# Interface mutations in an antibody Fv against a cyanobacterial DUF4327 protein

## The starting design and its site

The starting design is an antibody Fv modelled against a DUF4327 domain-containing protein from Cyanophyceae, where it sits across a helical face and the adjoining loop. All structures and binding effects described here are computed predictions, not measurements.

Target: MNTTIKYDIEVIKEEALQLVKKRLVNRQQPIYTLCKYIPHRDWVNFELELEKNEFLLRDRIIDLLNHESWEDDAGCI

Starting design: VH: QVQLVQSGAEVKKPGASVKVSCKASGYTFTSYSIHWVRQAPGQGLEWVGWILRLSGKTFYAQKFRGRVTMTRDTSISTAYMELSRLRSDDTAVYYCARGFEGEIGSYDIMDPWGRGTLVTVSS VL: QAVLTQPPSVSGAPGQRVTISCTGSSSNIGGDNFVHWYQQLPGTAPKLLIYENNNRPSGVPDRFSGSKSGTSASLAITGLQAEDEADYYCQSYDTSSRAEVFGGGTQLTVL

Here is the predicted structure of the unmutated complex.
Amino acid sequence: MNTTIKYDIEVIKEEALQLVKKRLVNRQQPIYTLCKYIPHRDWVNFELELEKNEFLLRDRIIDLLNHESWEDDAGCI
Amino acid sequence: QVQLVQSGAEVKKPGASVKVSCKASGYTFTSYSIHWVRQAPGQGLEWVGWILRLSGKTFYAQKFRGRVTMTRDTSISTAYMELSRLRSDDTAVYYCARGFEGEIGSYDIMDPWGRGTLVTVSS
Amino acid sequence: QAVLTQPPSVSGAPGQRVTISCTGSSSNIGGDNFVHWYQQLPGTAPKLLIYENNNRPSGVPDRFSGSKSGTSASLAITGLQAEDEADYYCQSYDTSSRAEVFGGGTQLTVL
């Protein structure tokens, strides 16, 4: 039960990178494009993990992959 | 039917704070985000910020950062915007609007809007 | 200053066609971001008019249409009627500021 939740931010980043390498998504596309490759039942957990790490579904995939550090991000939320 | 009912007009002095409420009905409150948009007399629309549906995290336009706080009480389907250290140029109608977050697609759609709350800041 | 640029005013006679432009940048309209349009009748709250570039919500007449190309969007109104006299705003998401951005608004006068 608890072992079925595997969407931490580092897993999300790695899976996004693999989809880009396979040319299934483009770096300029919105992060929500990744939802096509995630089981529907996991979408809420995926979205919540993104929100916890201050990523928006409408941000670009490149922003997810190239984010230097969310802790060092100078922008106030 | 979907409705957003906002609190009544406020008159404040410079340096005070105001808290505007926005009560939602006719839909599942936690399924949508809430935007706040203001309009000074005779001027255009200016986005203030929003509160996200799942986490309740907030994002504010840079101009309001440090002065605005957006909250919600999901038990009464109500969103709030508090603006502090008011200045005369904060005089505006403040709207809440429901943010649509479709499965895949647009997340920016604001529909419906509340009728607005006039906040007047004068000495 | 509005992030998206609209003409401050346009006018037309009843029955004519007018267009309202909305110009942005690669961080908003020029990306994969949609453009939405709102109509604000005098003394009222804005109302969704066009969403996702070119879709009309239920109840919006088909004489309103939208389009998007490059870093610009356009709202077209055909068969202009007196009740179309209103302010019109475009809106998009801006990835660089992570904010919703509006045009400055266009006042439509029907002569």

Numbering is sequential along each chain. Binder residues carry the prefix VH or VL, and unprefixed residues belong to the target.

CDR-H2 covers the helix: VH L54 rests on V44, E47 and L48, VH R53 forms a salt bridge with E47, and VH L52, VH S55 and VH K57 surround E51. On the loop, VH W50 and VH F59 cover L56, VH D108 and VL E100 pair with R58, and VL Y93 and VL R98 engage D59. Further out, VH I104 meets Y32 and VL D32 meets P30.

## CDR-L3, CDR-H3 and the surrounding loops

Step 1, VH I104→D/VL Y93→E, gives a predicted loss against the start, which remains the incumbent, or best design so far. The isoleucine lies against Y32, while the tyrosine lines R58 and hydrogen-bonds to D59. The variant has no reliable pose, but two new carboxylates plausibly suit this acid-rich site poorly.

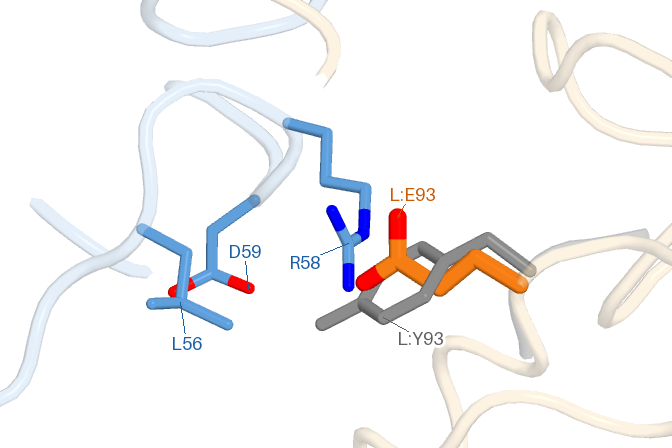
VL Y93→E beside L56, R58 and D59, with the old side chain gray, the new one orange and target residues blue. Only one of the repeated predictions is pictured each time, with dashes for its possible hydrogen bonds; the text counts only contacts that most of the models share.

Step 2, VH K57→R/VL R98→K, is predicted to bind more weakly. VH K57 leans on E51 and K52, and VL R98 links the E54 backbone to D59. Although charge is conserved, the variant cannot be placed with confidence. Lysine may be unable to span both partners as the branched tip of arginine does.

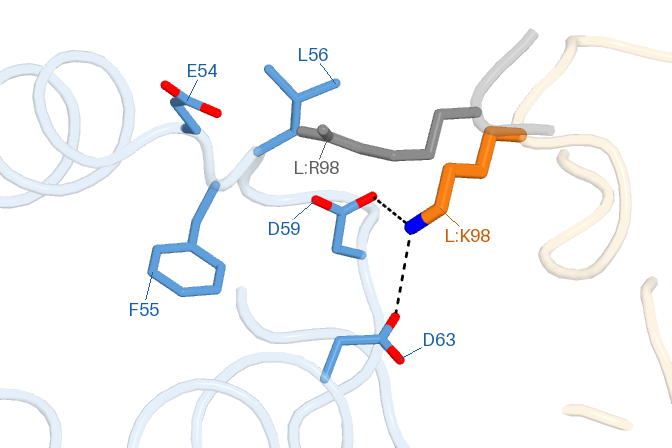
VL R98→K with target E54, L56 and D59.

Step 3, VH Y107→I/VL D32→V, is expected to enhance affinity and becomes the incumbent. Where the tyrosine only grazes R58, VH I107 makes a backbone hydrogen bond to it. VL V32 keeps the P30 contact and adds Q29, and VH K57 gains a salt bridge with E54. A small nonpolar group may suit the proline better than a carboxylate, though either mutation could supply the gain.

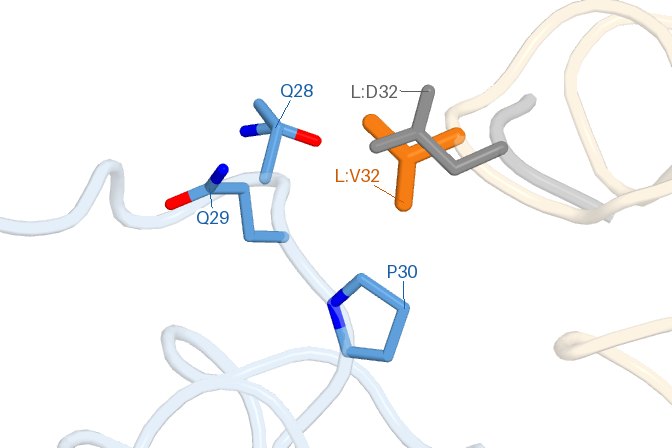
VL D32→V with target Q28, Q29 and P30.

In step 4, VH L54→F/VH F59→D brings a large predicted loss. The leucine fits among V44, E47, L48 and E51, and VH F59 covers L56. No dependable pose emerges; a ring may crowd the helix, and aspartate is probably a poor neighbor for L56.

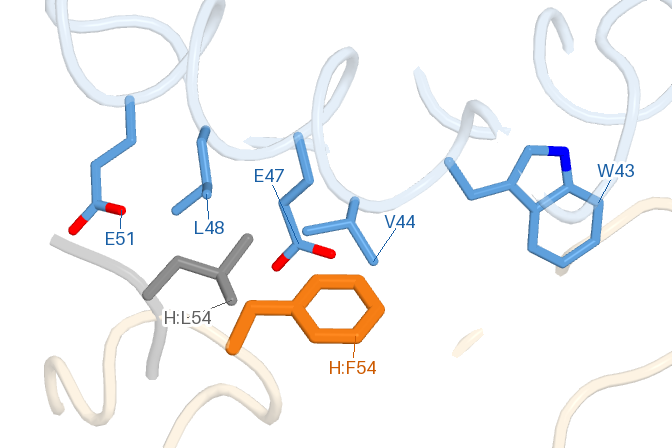
VH L54→F with target V44, E47, L48 and E51.

Step 5, VH D108→E/VL Y93→N, is inferior by the score. In the incumbent, the aspartate pairs with R58, and the tyrosine spans L56 and R58 while bonding to D59. The new contacts are uncertain, but losing the aromatic surface is a plausible cost.

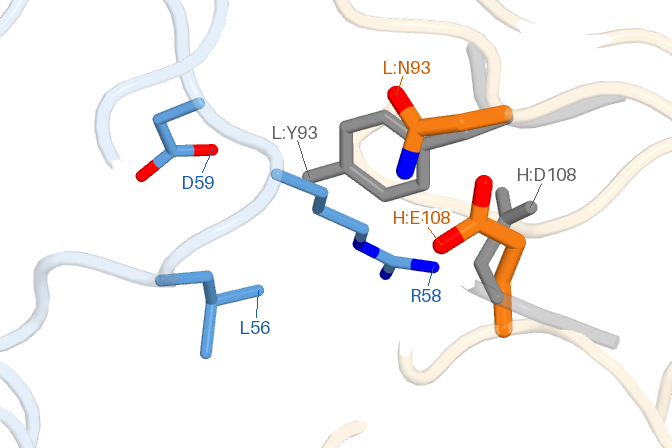
VL Y93→N and VH D108→E with target L56, R58 and D59.

Step 6, VH E101→Q/VL V32→L, is expected to reduce affinity. Glutamine removes a negative charge close to E47, which ought to help, yet it hardly contacts that residue. VL L32 retains P30 but loses Q29. Elsewhere, VH K57 loses its E51 packing and E54 salt bridge, and VH F59 leaves L56, which may outweigh any electrostatic relief.

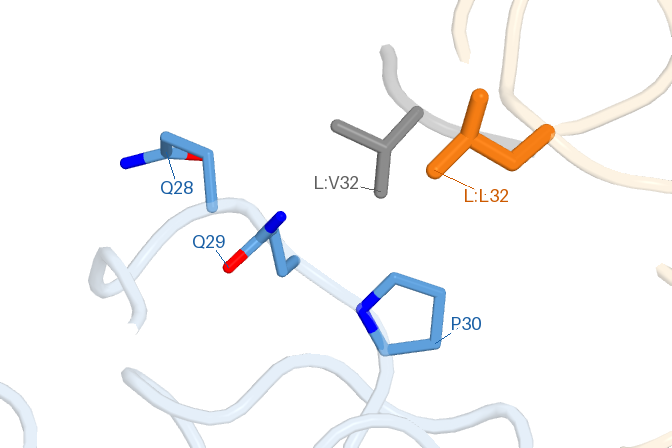
VL V32→L with target Q28, Q29 and P30.

## The surfaces around E51 and L56

Step 7, VH S55→V/VL Y93→W, is predicted to bind more tightly and is carried forward. Valine gives up the serine's side-chain hydrogen bond to E51 but preserves the backbone bond and packing, while VH G56 and VH K57 add backbone bonds to the same glutamate. Tryptophan still covers L56 and R58, without the bond to D59. Both hydroxyls thus appear dispensable, perhaps because the loop backbone can satisfy E51 and VL R98 already pairs with D59.

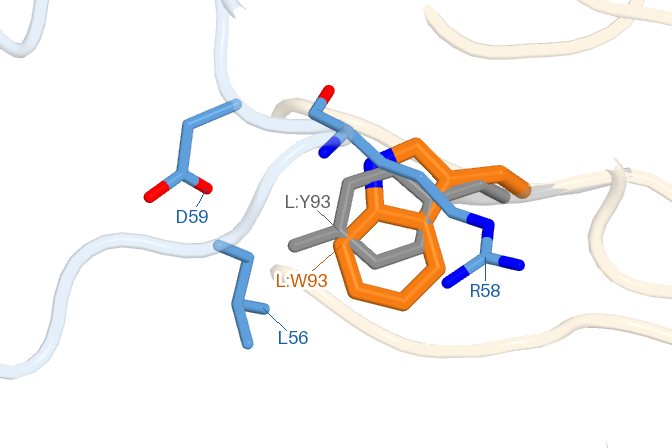
VL Y93→W with target L56, R58 and D59.

Step 8, VH F59→Y/VL W93→S, is predicted to destabilize the complex. VH Y59 holds L56 but no longer reaches E54. VL S93 contacts and hydrogen-bonds to R58 but leaves L56. Although VH I107 gains L57, R58 loses packing from VH W50 and VH D108 and a salt bridge from VH E101. The new polar bond seems a poor trade for that enclosure.

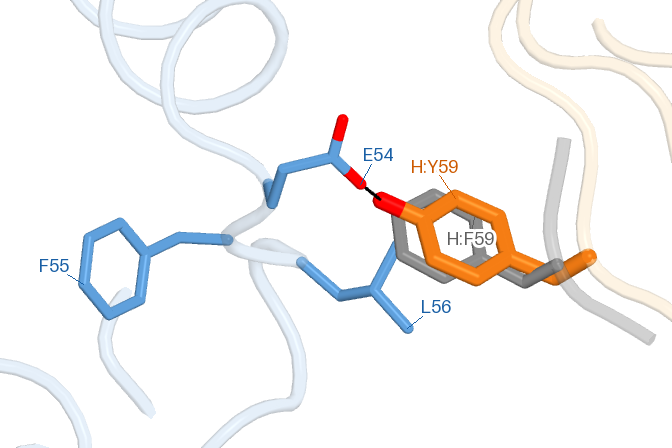
VH F59→Y with target E54, F55 and L56.

With VH L52→H/VH I104→N, step 9 is far inferior by the score. The leucine sits against E51, whereas the isoleucine has no persistent target contact in this incumbent. That points tentatively to the histidine, although the variant yields no trustworthy pose.

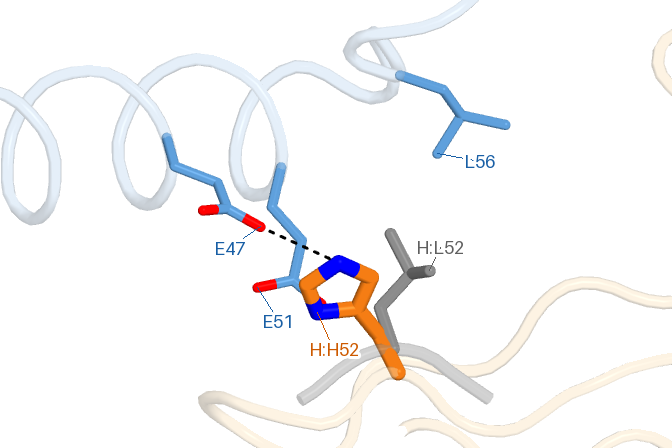
VH L52→H with target E47, E51 and L56.

Step 10, VH L52→F/VH V55→H, is predicted to bind much more weakly. Both original side chains flank E51, and the valine also bonds to it through the backbone. The variant's placement is unresolved, but rigid rings could distort the turn that cradles this glutamate.

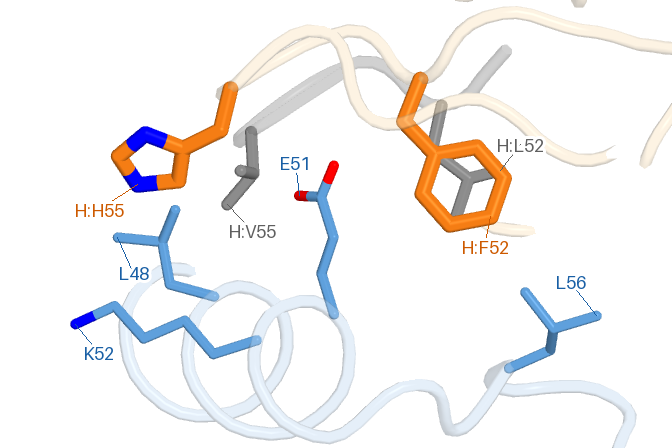
VH V55→H and VH L52→F with target L48, E51, K52 and L56.

Step 11, VH F100→H/VL R98→Y, produces a large predicted loss. VH F100 has no lasting target contact, but VL R98 bonds to the E54 backbone, lies along L56 and pairs with D59. Tyrosine cannot form that salt bridge, a likely cost, though without a reliable pose an indirect effect of the histidine remains possible.

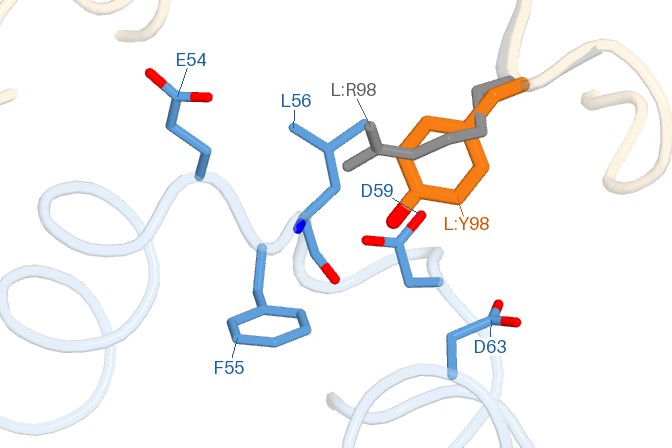
VL R98→Y, laid onto the earlier design's pose, with target E54, L56 and D59.

## CDR-H2 and CDR-H3 along the helix

Step 12, VH K57→T/VH G105→Y, is expected to reduce affinity sharply. Threonine preserves the backbone bond and packing at E51 but forfeits the lysine's packing and salt bridge with E54. VH G105 only brushes Y32, and its replacement only brushes L57. The added bulk apparently offers little to offset the loss of a long, positive side chain.

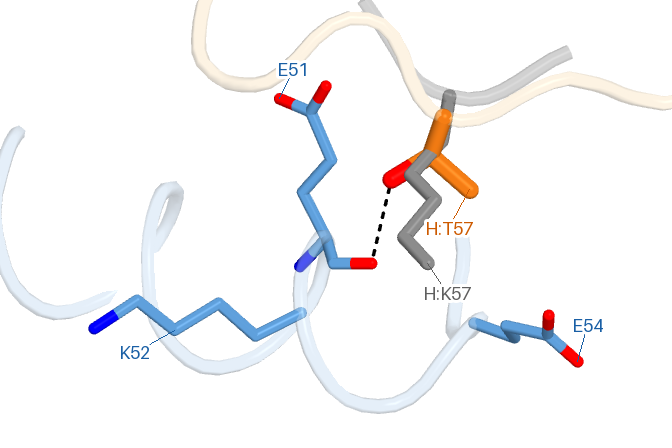
VH K57→T with target E51, K52 and E54.

In step 13, VH L54→G/VH G56→D is predicted to destabilize the complex severely. Both original residues bond to E51 through their backbones, and the leucine covers V44, E47 and L48. The variant cannot be positioned reliably; glycine presumably strips that cover, while aspartate brings like charge near E51.

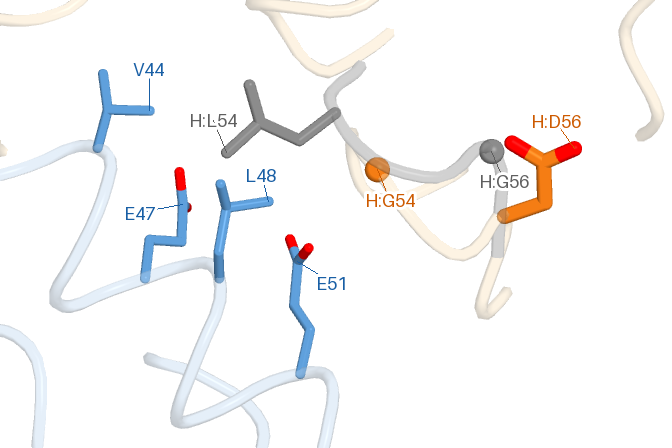
VH L54→G and VH G56→D with target V44, E47, L48 and E51.

Step 14, VH R53→W/VH E103→L, is also a large predicted loss. The arginine pairs with E47, while VH E103 makes no consistent target contact. Removing the salt bridge is the simplest explanation, but no credible pose is available to support it.

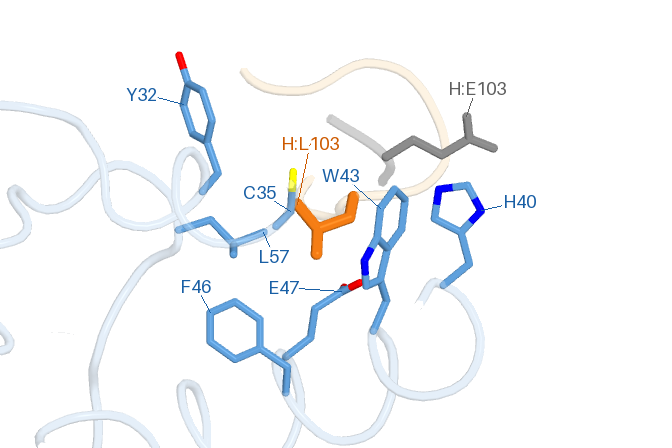
VH E103→L with target Y32, H40, W43 and E47.

Step 15, VH L52→H/VH D108→E, is predicted to bind far more weakly. The replaced residues rest against E51 and R58, respectively, and the new arrangement is uncertain. The histidine shared with step 9 suggests that a polar ring fits badly here, although neither step isolates it.

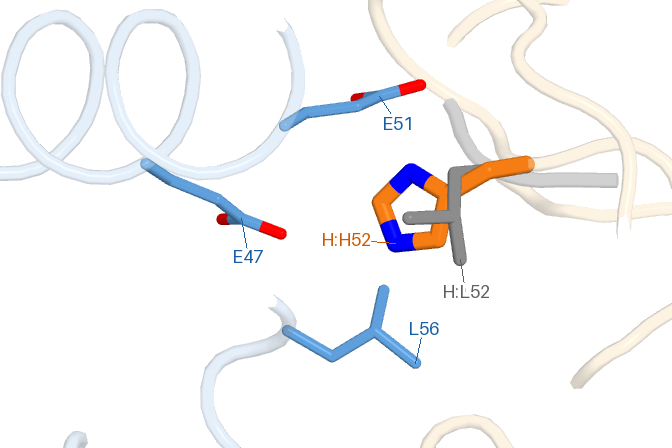
VH L52→H with target E47, E51 and L56.

## The neighborhood of R58

Step 16, VH L52→M/VL W93→F, is far inferior by the score. Local contacts do little to explain this: methionine keeps E51 and adds L56, and phenylalanine retains L56 and R58. The pose shifts, however, taking VH W50 off L56 and R58 and VH L54 off V44. Exact side-chain shape at one or both mutated positions may govern how the whole Fv is seated.

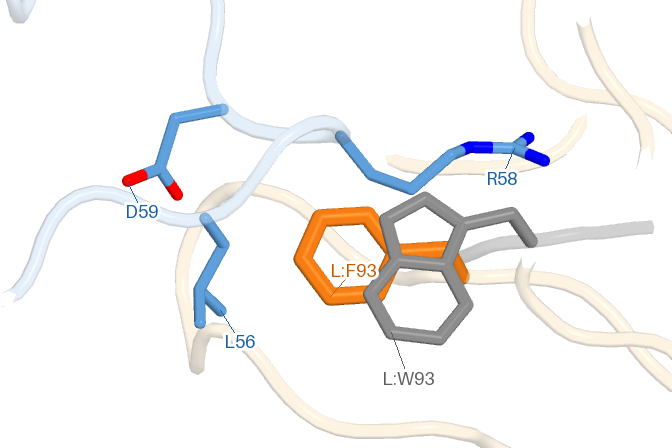
VL W93→F with target L56, R58 and D59.

Step 17, VH K57→R/VH D108→G, yields a predicted gain and becomes the incumbent. Arginine keeps the lysine's contacts, including the E54 salt bridge, and adds hydrogen bonds to the backbone of E51 and K52. Glycine largely relinquishes the aspartate's packing on R58, which also loses VH W50 and its salt bridge with VH E101 but gains VH I107. The arginine's extra hydrogen-bond donors may drive the gain. Its presence here also suggests that VL R98→K is the liability in step 2, although the backgrounds differ.

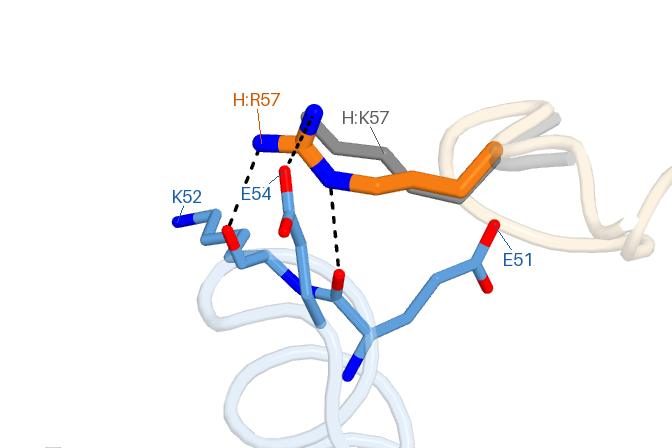
VH K57→R with target E51, K52 and E54.

Step 18, VH E103→R/VL E100→D, leaves predicted affinity about unchanged, so the incumbent stays. VH E103 only skims H40 and W43, and arginine finds no stable contact. The shorter VL D100 preserves the R58 salt bridge. VH E101 exchanges its proximity to E47 for contacts with L57 and a salt bridge with R58, an apparently favorable change that brings no net benefit.

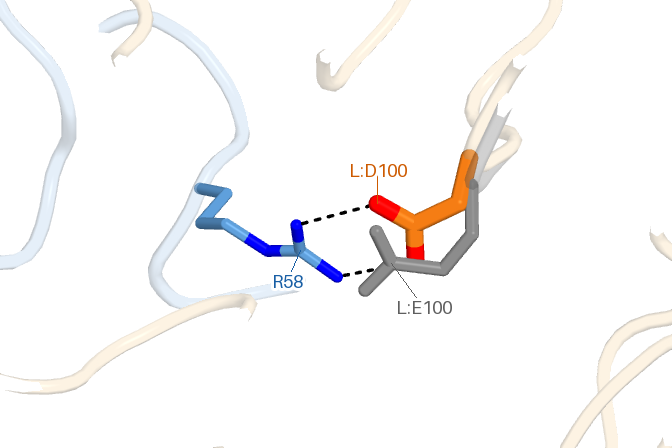
VL E100→D with target R58.

## The assembled interface

The best design of the series is that of step 17, carrying VH S55→V/VH K57→R/VH Y107→I/VH D108→G/VL D32→V/VL Y93→W. It is predicted to bind far more tightly than the start, and its interface is modelled with moderate confidence.

Final design: VH: QVQLVQSGAEVKKPGASVKVSCKASGYTFTSYSIHWVRQAPGQGLEWVGWILRLVGRTFYAQKFRGRVTMTRDTSISTAYMELSRLRSDDTAVYYCARGFEGEIGSIGIMDPWGRGTLVTVSS VL: QAVLTQPPSVSGAPGQRVTISCTGSSSNIGGVNFVHWYQQLPGTAPKLLIYENNNRPSGVPDRFSGSKSGTSASLAITGLQAEDEADYYCQSWDTSSRAEVFGGGTQLTVL

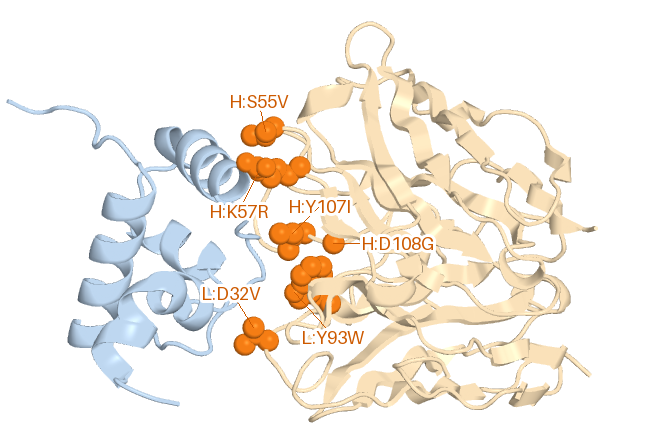
The whole final complex, with the target pale blue, the binder pale orange and side chains that differ from the start as orange spheres.

Because the mutations come in pairs, preferences at single positions are inferences. On the acidic helix, the predictions favor a CDR-H2 whose backbone, from VH L54 to VH R57, hydrogen-bonds to E51. Branched aliphatic side chains at VH L52, VH L54 and VH V55 supply the packing, and long positive ones at VH R53 and VH R57 pair with E47 and E54.

On the target loop, they favor aromatic cover for L56 from VH W50, VH F59 and VL W93, an arginine at VL 98 for D59, and an acid of either length at VL 100 for R58. Compact nonpolar residues suit VH 107, against Y32, L57 and R58, and VL 32, beside P30. VH 108 can do without its charge.

The predictions disfavor rings in place of the CDR-H2 aliphatics, new acids beside E51, L56 or D59, smaller replacements for the VL 93 aromatic, and loss of the positive residues facing the target's acids. Even conservative substitutions at VH L52 or VL R98 accompany predicted losses, suggesting that this site selects for shape as well as charge.